# Mutating a minibinder against MepB

The target is MepB, a bacterial protein encoded in the mep operon. Its site combines loops and strands, with aromatic side chains among many positively charged ones.

Target sequence: MNHFQEALRYINQTIYEPKQLTVESIQEEKQNAEYGAGVFRLSSKTIRFRVSKITPTKIGQFVAFWEKNSNNKNRPFLSEEAPELLVVTTFKNNTEFGQFVFPKEILVEKNILRSPSTTGKMAIRVYPSWDTPISKQALNTQKWQLPYFVDMSTHNQESIDKIIDLYSL

Starting minibinder, 77 residues: GELPFQLGAGFRVKVRFLSNETPENIARVRELMAQLREEVKAQNDPEAEPEDIAERALAILRDAGLDVSVTVEYLDQ

The predicted pose of the binder on its target:
């Protein structure tokens, strides 16, 4: 079982099925498979899905996302064609996790998606609420990211309601 | 053998094969790291520290099916 299928099954069982939300049009992405890469539709929303990685030398978690151009070179995703949401699942350990649910508008604003006014990026570091970065740069990044984050470790009704609100469903 | 690549000022990313170190795969690593160097230069992202660039290198190489590890070497002593 690959990383995308395993992670999506867990999220579906924990979040989507309890709220009677149906995952449709599931497609694994070729690029960045080690980051659980895929796309799907959740009811009326189109989603790009990722699982971030803890890295040994730096606080926060790393996640990559790129496409190939016609010359087989990596490039940032284009906002016009992108799914409505980028959902990054972050694991603290095997059972404690959270999700960032980023609408594509914030991804354009932060120069993550490519557009007429942005060049885009092919990877970012995310800072879940349990990470305590120390540099000013990382603290500023965490500050804009946390409004889009819910700690789902208890997956109680309050946390499920909060994360579903971020999906706008 | 490790293959060194200076992908930014003051550091190298060093790539080591864990398996299948063939001339073809070595050439592929060099090609992909040259592309990454241009991407890093064009992006000019002040938030991308050497460890982030190394992690991106690893992601690129593994995405291409190469069995490698990467490390960062800081140059100014």
């Amino acid at each position: 079982m690959n990383h995308f299928q395993e992670a999506l099954r867990y999220i579906n069982q924990t979040i989507y099925e309890p709220k009677q939300l149906t995952v449709e049009s599931i497609q694994e992405e070729k690029q960045n498979a080690e980051y659980g890469a895929g796309v799907f539709r959740l009811s009326s929303k189109t989603i790009r899905f990722r699982v971030s990685k803890i890295t040994p030398t730096k606080i926060g978690q790393f996640v990559a996302f790129w496409e190939k151009n016609s010359n087989n070179k990596n490039r940032p995703f284009l906002s016009e064609e992108a799914p409505e949401l980028l959902v990054v699942t972050t694991f603290k350990n095997n059972t404690e996790f959270g999700q960032f649910v980023f609408p594509k508008e914030i991804l354009v604003e932060k120069n993550i998606l490519r557009s007429p006014s942005t060049t885009g990026k092919m990877a970012i570091r995310v800072y879940p609420s349990w990470d305590t970065p120390i540099s000013k740069q990382a603290l500023n990044t965490q500050k804009w990211q946390l409004p889009y984050f819910v700690d789902m470790s208890t997956h109680n009704q309050e946390s499920i309601d909060k994360i579903i609100d971020l999906y706008s469903l | 053998g490790e293959l060194p690549f200076q992908l930014g000022a003051g550091f190298r990313v060093k790539v080591r094969f864990l398996s299948n170190e063939t001339p073809e795969n070595i050439a592929r690593v060099r090609e992909l790291m040259a592309q990454l160097r241009e991407e890093v230069k064009a992006q000019n992202d002040p938030e991308a520290e050497p460890e982030d660039i190394a992690e991106r290198a690893l992601a690129i190489l593994r995405d291409a099916g190469l069995d490698v590890s990467v490390t960062v070497e800081y140059l100014d002593q």

No experiments stand behind these structures or binding outcomes; all are predictions. Each candidate is built on, and compared with, the template, meaning the best design so far.

## Arg28Tyr/Asp63His

Binder Arg28 grazes target Asn72. Binder Asp63 rests against target Gln31 and Trp66 and hydrogen-bonds to Asn32's backbone.

Q: If adopted, would this pair be worth keeping?

A: No, predicted binding declines. Tyr28 makes no lasting contact, and His63 hydrogen-bonds to target Gln31 but loses Asn32 and Trp66, which may explain the drop.

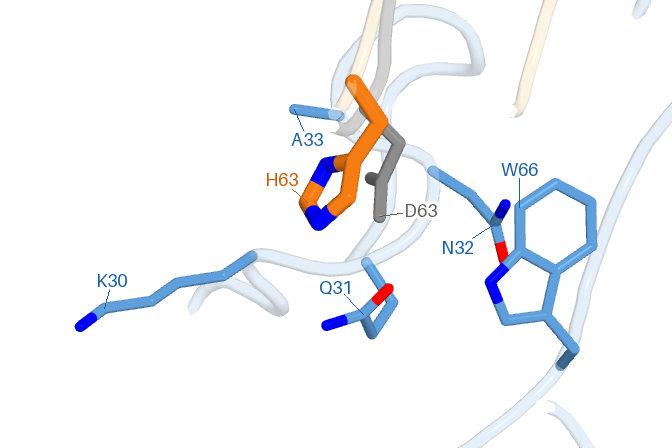
Asp63His near Gln31, Asn32 and Trp66, with the old side chain gray, the new orange and target residues blue. These views use one predicted model apiece and draw its polar contacts as dashes; a bond that most other predictions lack is treated as absent in the text.

## Glu49Gln/Glu55Leu

Binder Glu49 forms a salt bridge with target Lys58, while Glu55 lies against target Thr55 and Phe62.

Q: Do these mutations make the binder stickier?

A: No, it is predicted to be far less sticky. No reliable pose emerges; removing two negative charges may suit this positive site poorly.

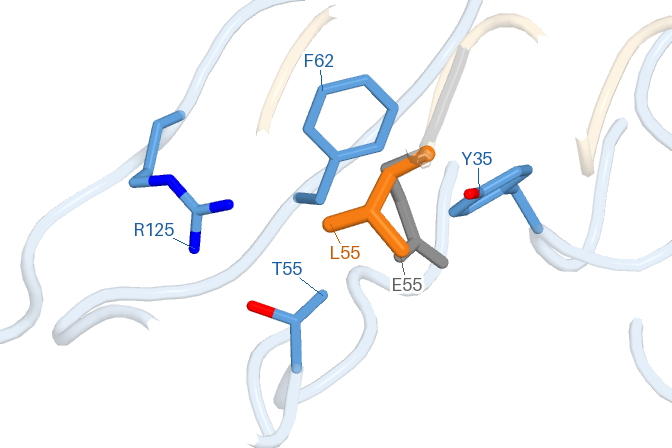
Glu55Leu overlaid on the template's pose, near target Thr55 and Phe62.

## Asp52Leu/Arg56Tyr

Binder Asp52 forms salt bridges with target Lys58 and Arg125. Binder Arg56 skims target Phe62, Met122 and Ala123.

Q: A basic question: what happens to affinity?

A: Predicted affinity falls sharply. Leu52 meets target Phe62 and Arg125, Tyr56 meets Met122, and binder Glu51 reaches Lys58. This packing probably cannot replace the lost salt bridges.

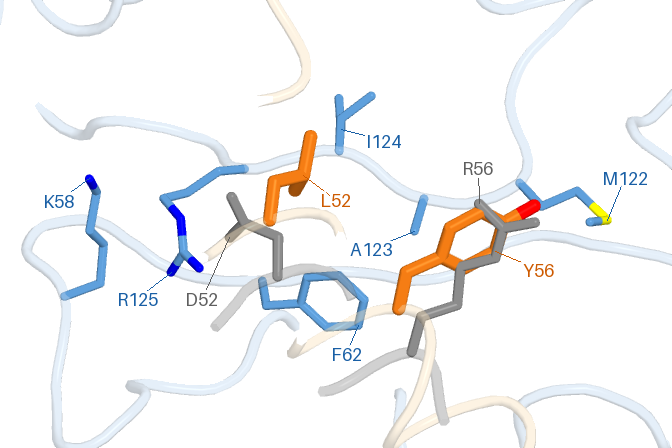
Asp52Leu/Arg56Tyr near target Lys58, Phe62, Met122 and Arg125.

## Ala59Leu/Arg62Asp

Binder Ala59 sits against target Tyr35 and Trp66. Binder Arg62 pairs with target Glu34, close to the like-charged Lys53.

Q: Tell me, what does this pair do to affinity?

A: It greatly lowers computed affinity. Leu59 adds contact with target Glu34, but Asp62 loses the salt bridge, and binder Asp63 loses its hydrogen bond amid other shifts. Charge reversal, crowding or both could be responsible.

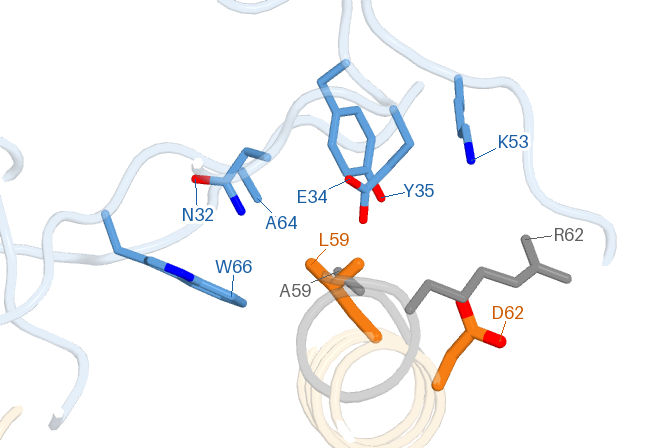
Ala59Leu/Arg62Asp near target Glu34, Tyr35, Lys53 and Trp66.

## Gln43Leu/Pro46Leu

Binder Gln43 lightly touches target Gly120, Lys121 and Met122, and Pro46 brushes target Gln137.

Q: Would dropping this candidate mean missing a better binder?

A: No, predicted binding declines steeply, with no dependable pose. Such faint contacts do not explain the result, though losing proline might loosen the binder's loop.

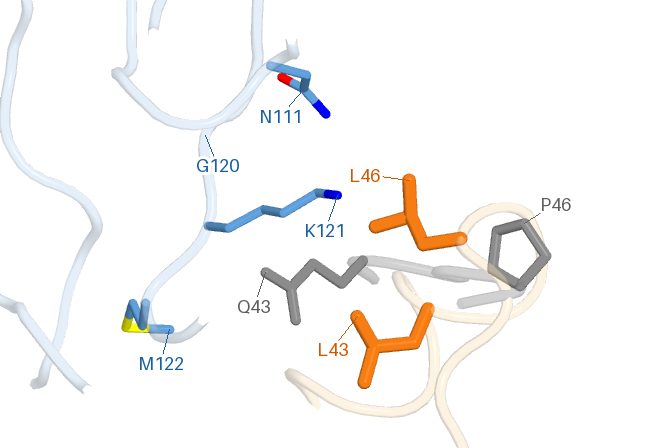
Gln43Leu/Pro46Leu overlaid on the template's pose, near target Gly120, Lys121 and Met122.

## Gln43Trp/Glu47Leu

Binder Gln43 makes only glancing contacts. Binder Glu47 pairs with target Lys121 and meets Gln137 through packing and a backbone hydrogen bond.

Q: Would these mutations strengthen the grip?

A: No, the modelled grip is much weaker, and the binder's placement is uncertain. Added bulk and a lost charge pair are plausible causes.

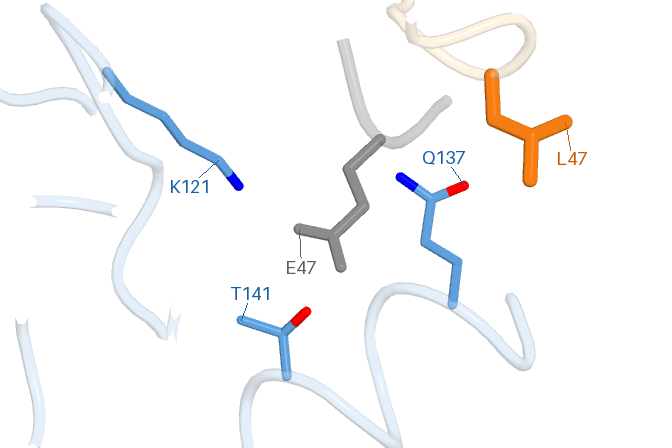
Glu47Leu overlaid on the template's pose, near target Lys121 and Gln137.

## Glu47Thr/Asp63Tyr

Binder Glu47 engages target Lys121 and Gln137, while Asp63 contacts target Gln31, Asn32 and Trp66.

Q: Would this pair be worth keeping for binding?

A: No, predicted binding is far worse. Thr47 keeps target Gln137 but loses the salt bridge, and Tyr63 retains only Gln31. Like histidine, tyrosine may fit poorly where the small aspartate sits.

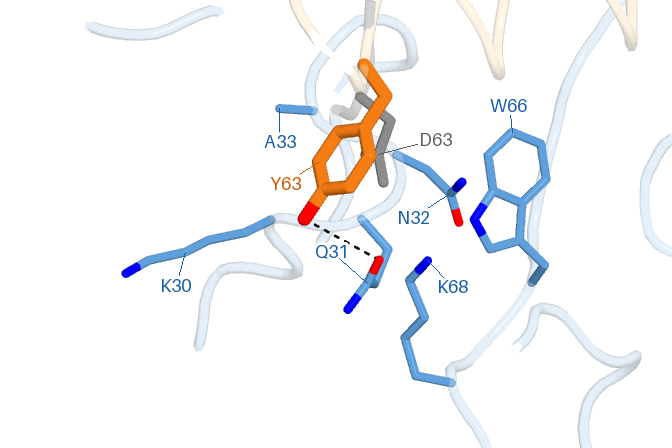
Asp63Tyr near target Gln31, Asn32, Trp66 and Lys68.

## Glu49Asp/Glu51Leu

Binder Glu49 pairs with target Lys58, and Glu51 only just reaches target Thr57.

Q: Is the binder stickier with these mutations?

A: Yes, it is predicted to be stickier, and this candidate becomes the template. Asp49 keeps the salt bridge and also nestles against target Lys58, while Leu51 covers Thr57 and Lys58. Elsewhere, binder Gln35 gains target Lys73, and Glu47 loses its bridge to target Lys121. Closer packing around Lys58's hydrocarbon stem may help, though neither mutation is tested alone.

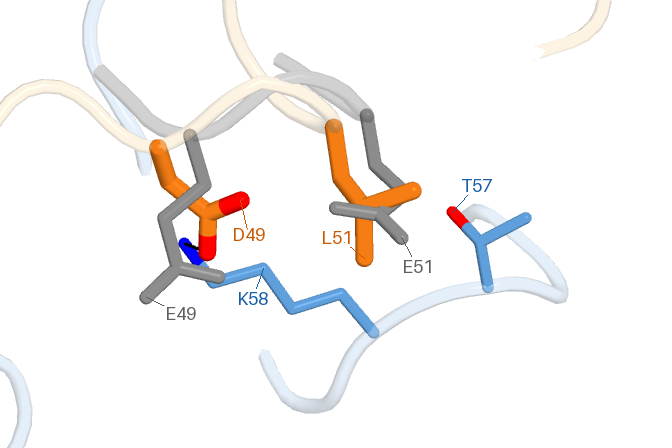
Glu49Asp/Glu51Leu near target Thr57 and Lys58.

## Glu55Met/Arg62Ala

Binder Glu55 leans on target Thr55 and Phe62, and Arg62 bridges to target Glu34.

Q: Simply put, what does this do to affinity?

A: It strongly reduces predicted affinity and leaves no trustworthy pose. Alanine cannot form the salt bridge, which probably contributes.

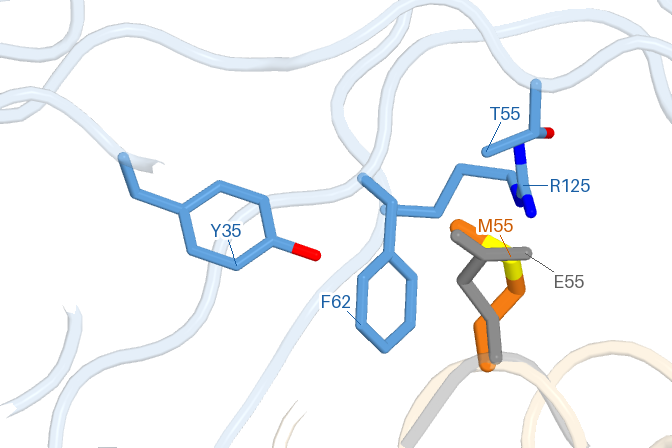
Glu55Met overlaid on the template's pose, near target Thr55 and Phe62.

## Gln35Ile/Glu55Ala

Binder Gln35 touches target Lys73, while Glu55 contacts target Thr55 and Phe62.

Q: Tell me, how does affinity respond?

A: Computed affinity drops a long way, and the pose is unresolved. Alanine may be too short to replace Glu55, although the longer leucine and methionine also appear in poor candidates.

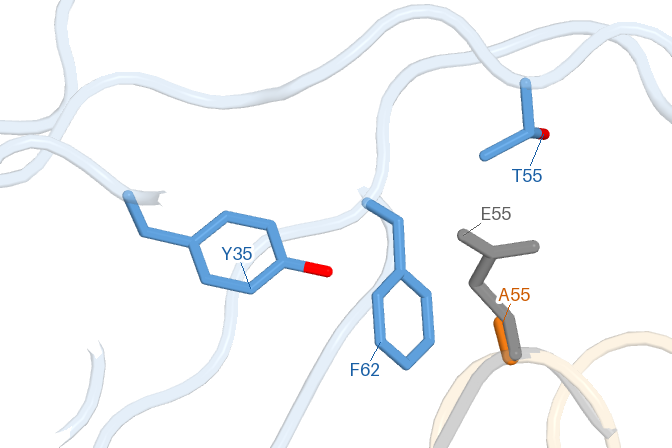
Glu55Ala overlaid on the template's pose, near target Tyr35, Thr55 and Phe62.

## Glu55Tyr/Asp63Ser

Binder Glu55 meets target Thr55 and Phe62. Binder Asp63 touches target Trp66 and hydrogen-bonds to Asn32's backbone.

Q: If I skip this candidate, do I miss a better binder?

A: No, expected binding is far weaker, without a convincing pose. Removing two acids from one helix may spoil its match to the site.

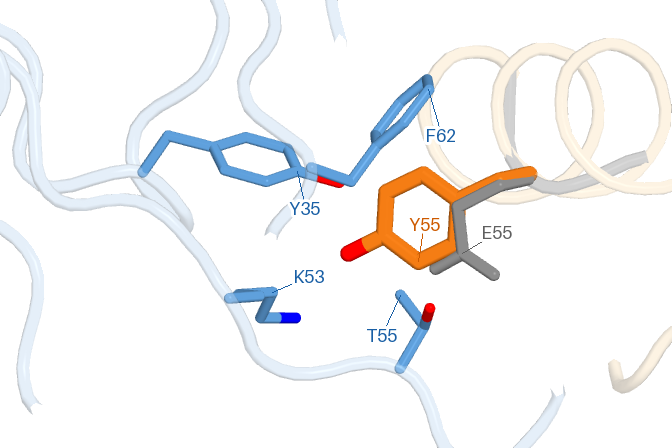
Glu55Tyr overlaid on the template's pose, near target Lys53, Thr55 and Phe62.

## Gln35Glu/Lys41Arg

Binder Gln35 rests on target Lys73, and binder Lys41 has no stable target partner.

Q: Would this pair tighten the grip?

A: No, predicted binding stays roughly level, and the template is unchanged. Glu35 touches target Lys73 without forming a salt bridge, and Arg41 remains unengaged, so the interface seems little altered.

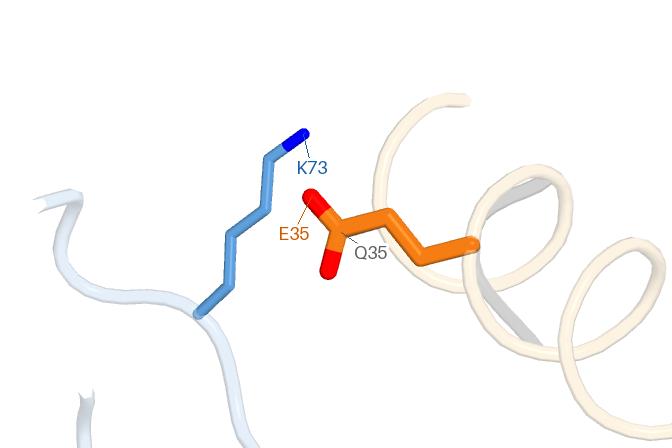
Gln35Glu near target Lys73.

## Glu55Leu/Arg62Gly

Binder Glu55 sits on target Thr55 and Phe62, while Arg62 pairs with target Glu34.

Q: Would these mutations be worth adopting?

A: No, predicted binding declines severely, and no clear pose appears. Glycine removes the charge pair and may destabilize the helix, on top of any cost of losing Glu55.

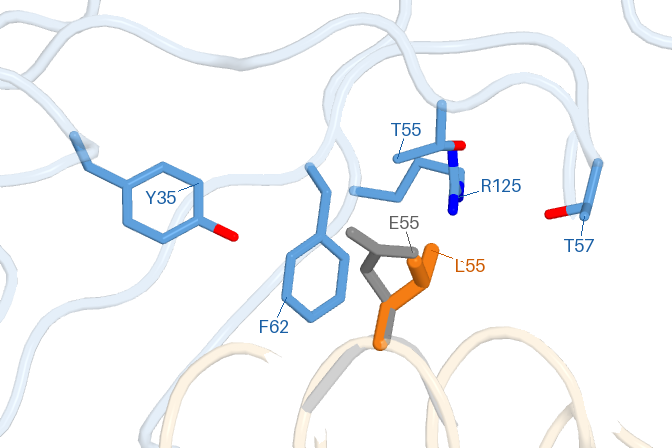
Glu55Leu overlaid on the template's pose, near target Thr55, Phe62 and Arg125.

## Asp49Trp/Ile60Leu

Binder Asp49 bridges to target Lys58, and Ile60 presses against target Trp66.

Q: Does this pair make the binder stickier?

A: No, it is modelled as much less sticky, with its position in doubt. Tryptophan cannot supply the acid that Lys58 appears to favor, and leucine's separate effect is unknown.

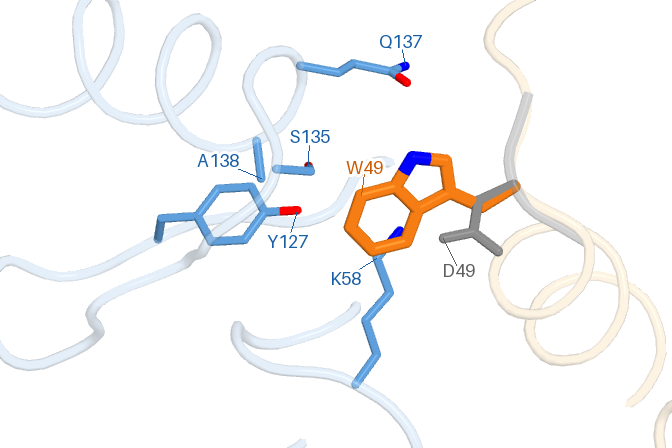
Asp49Trp overlaid on the template's pose, near target Lys58, Tyr127 and Gln137.

## Glu47Ser/Ile60Glu

Binder Glu47 now only brushes target Gln137, while Ile60 lies against target Trp66.

Q: Excuse the simple question, but what happens to affinity?

A: Predicted affinity is greatly reduced, and the binder has no settled placement. Putting a charge against the tryptophan ring is a likely cost.

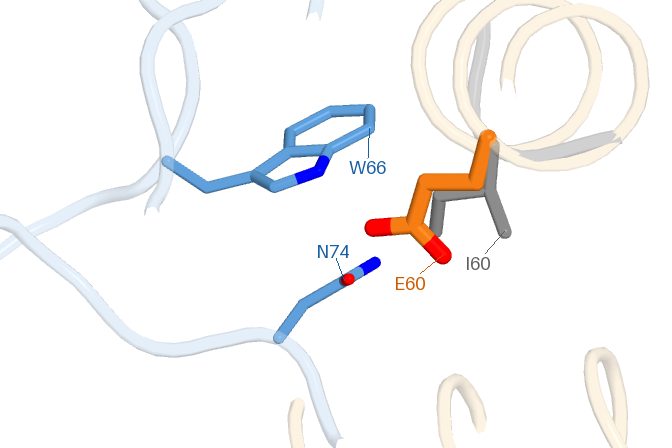
Ile60Glu overlaid on the template's pose, near target Trp66 and Asn74.

## Glu39Asp/Arg56Leu

Binder Glu39 rests against target Met122, and Arg56 skims target Phe62, Met122 and Ala123.

Q: Tell me, what do these mutations do to affinity?

A: They raise predicted affinity, and both join the template. Leu56 settles against target Trp66 and Met122, while Asp39 only grazes Lys73, Asn74 and Met122. Binder Ala59 loses target Tyr35, and Asp63 loses its hydrogen bond to target Asn32. The new hydrophobic packing plausibly outweighs these losses, though the two mutations' effects cannot be separated.

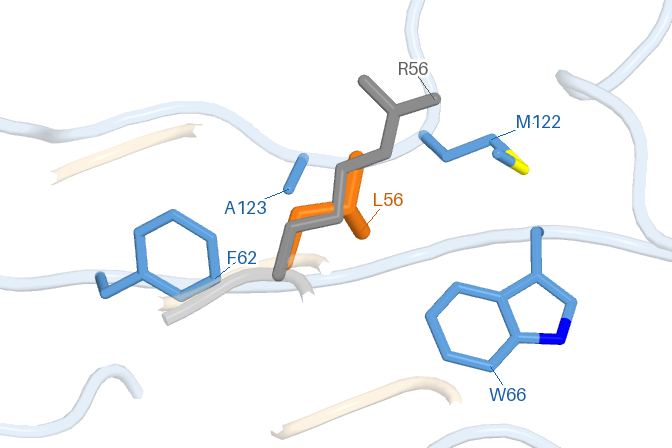
Arg56Leu near target Phe62, Trp66, Met122 and Ala123.

## Glu39Asp/Glu49Asp/Glu51Leu/Arg56Leu

The best design overall carries these four mutations. It is predicted to bind far better than the start, with a confidently modelled interface.

Final sequence: GELPFQLGAGFRVKVRFLSNETPENIARVRELMAQLREDVKAQNDPEADPLDIAELALAILRDAGLDVSVTVEYLDQ

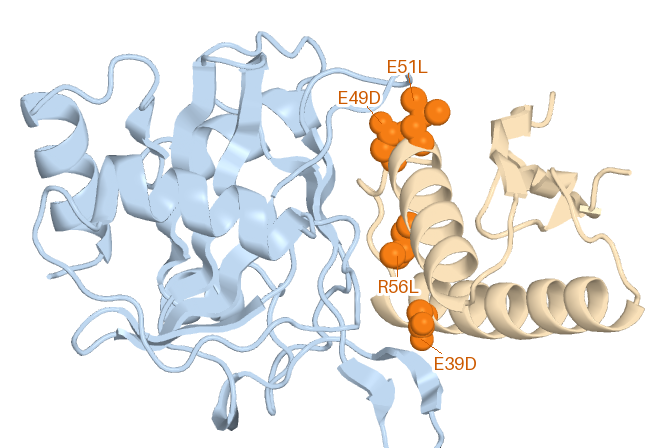
The whole final complex, with the target pale blue, the binder pale orange and mutated side chains as orange spheres.

## What MepB wants from a binder

The predictions favor an interface carried by the binder's second helix and the loop before it. Aspartates at binder positions 49 and 52 pair with target Lys58, and Asp52 also reaches target Arg125. Binder Arg62 pairs with target Glu34, and in the final design binder Asp63 pairs with target Lys68.

Among these charges, the models favor aliphatic side chains: binder Leu51 against target Thr57 and Lys58, and binder Leu56, a small Ala59 and Ile60 around target Trp66. Binder Glu55, on target Thr55 and Phe62, looks worth preserving, as does binder Gln43, which ends up hydrogen-bonding to target Thr119 and Gly120. Every candidate replacing either lacks a reliable pose.

The predictions argue against trading the central salt bridges for hydrophobic bulk, placing rings at binder position 63, or putting an acid at 60. Because every candidate changes two residues, each of these single-position preferences remains an inference.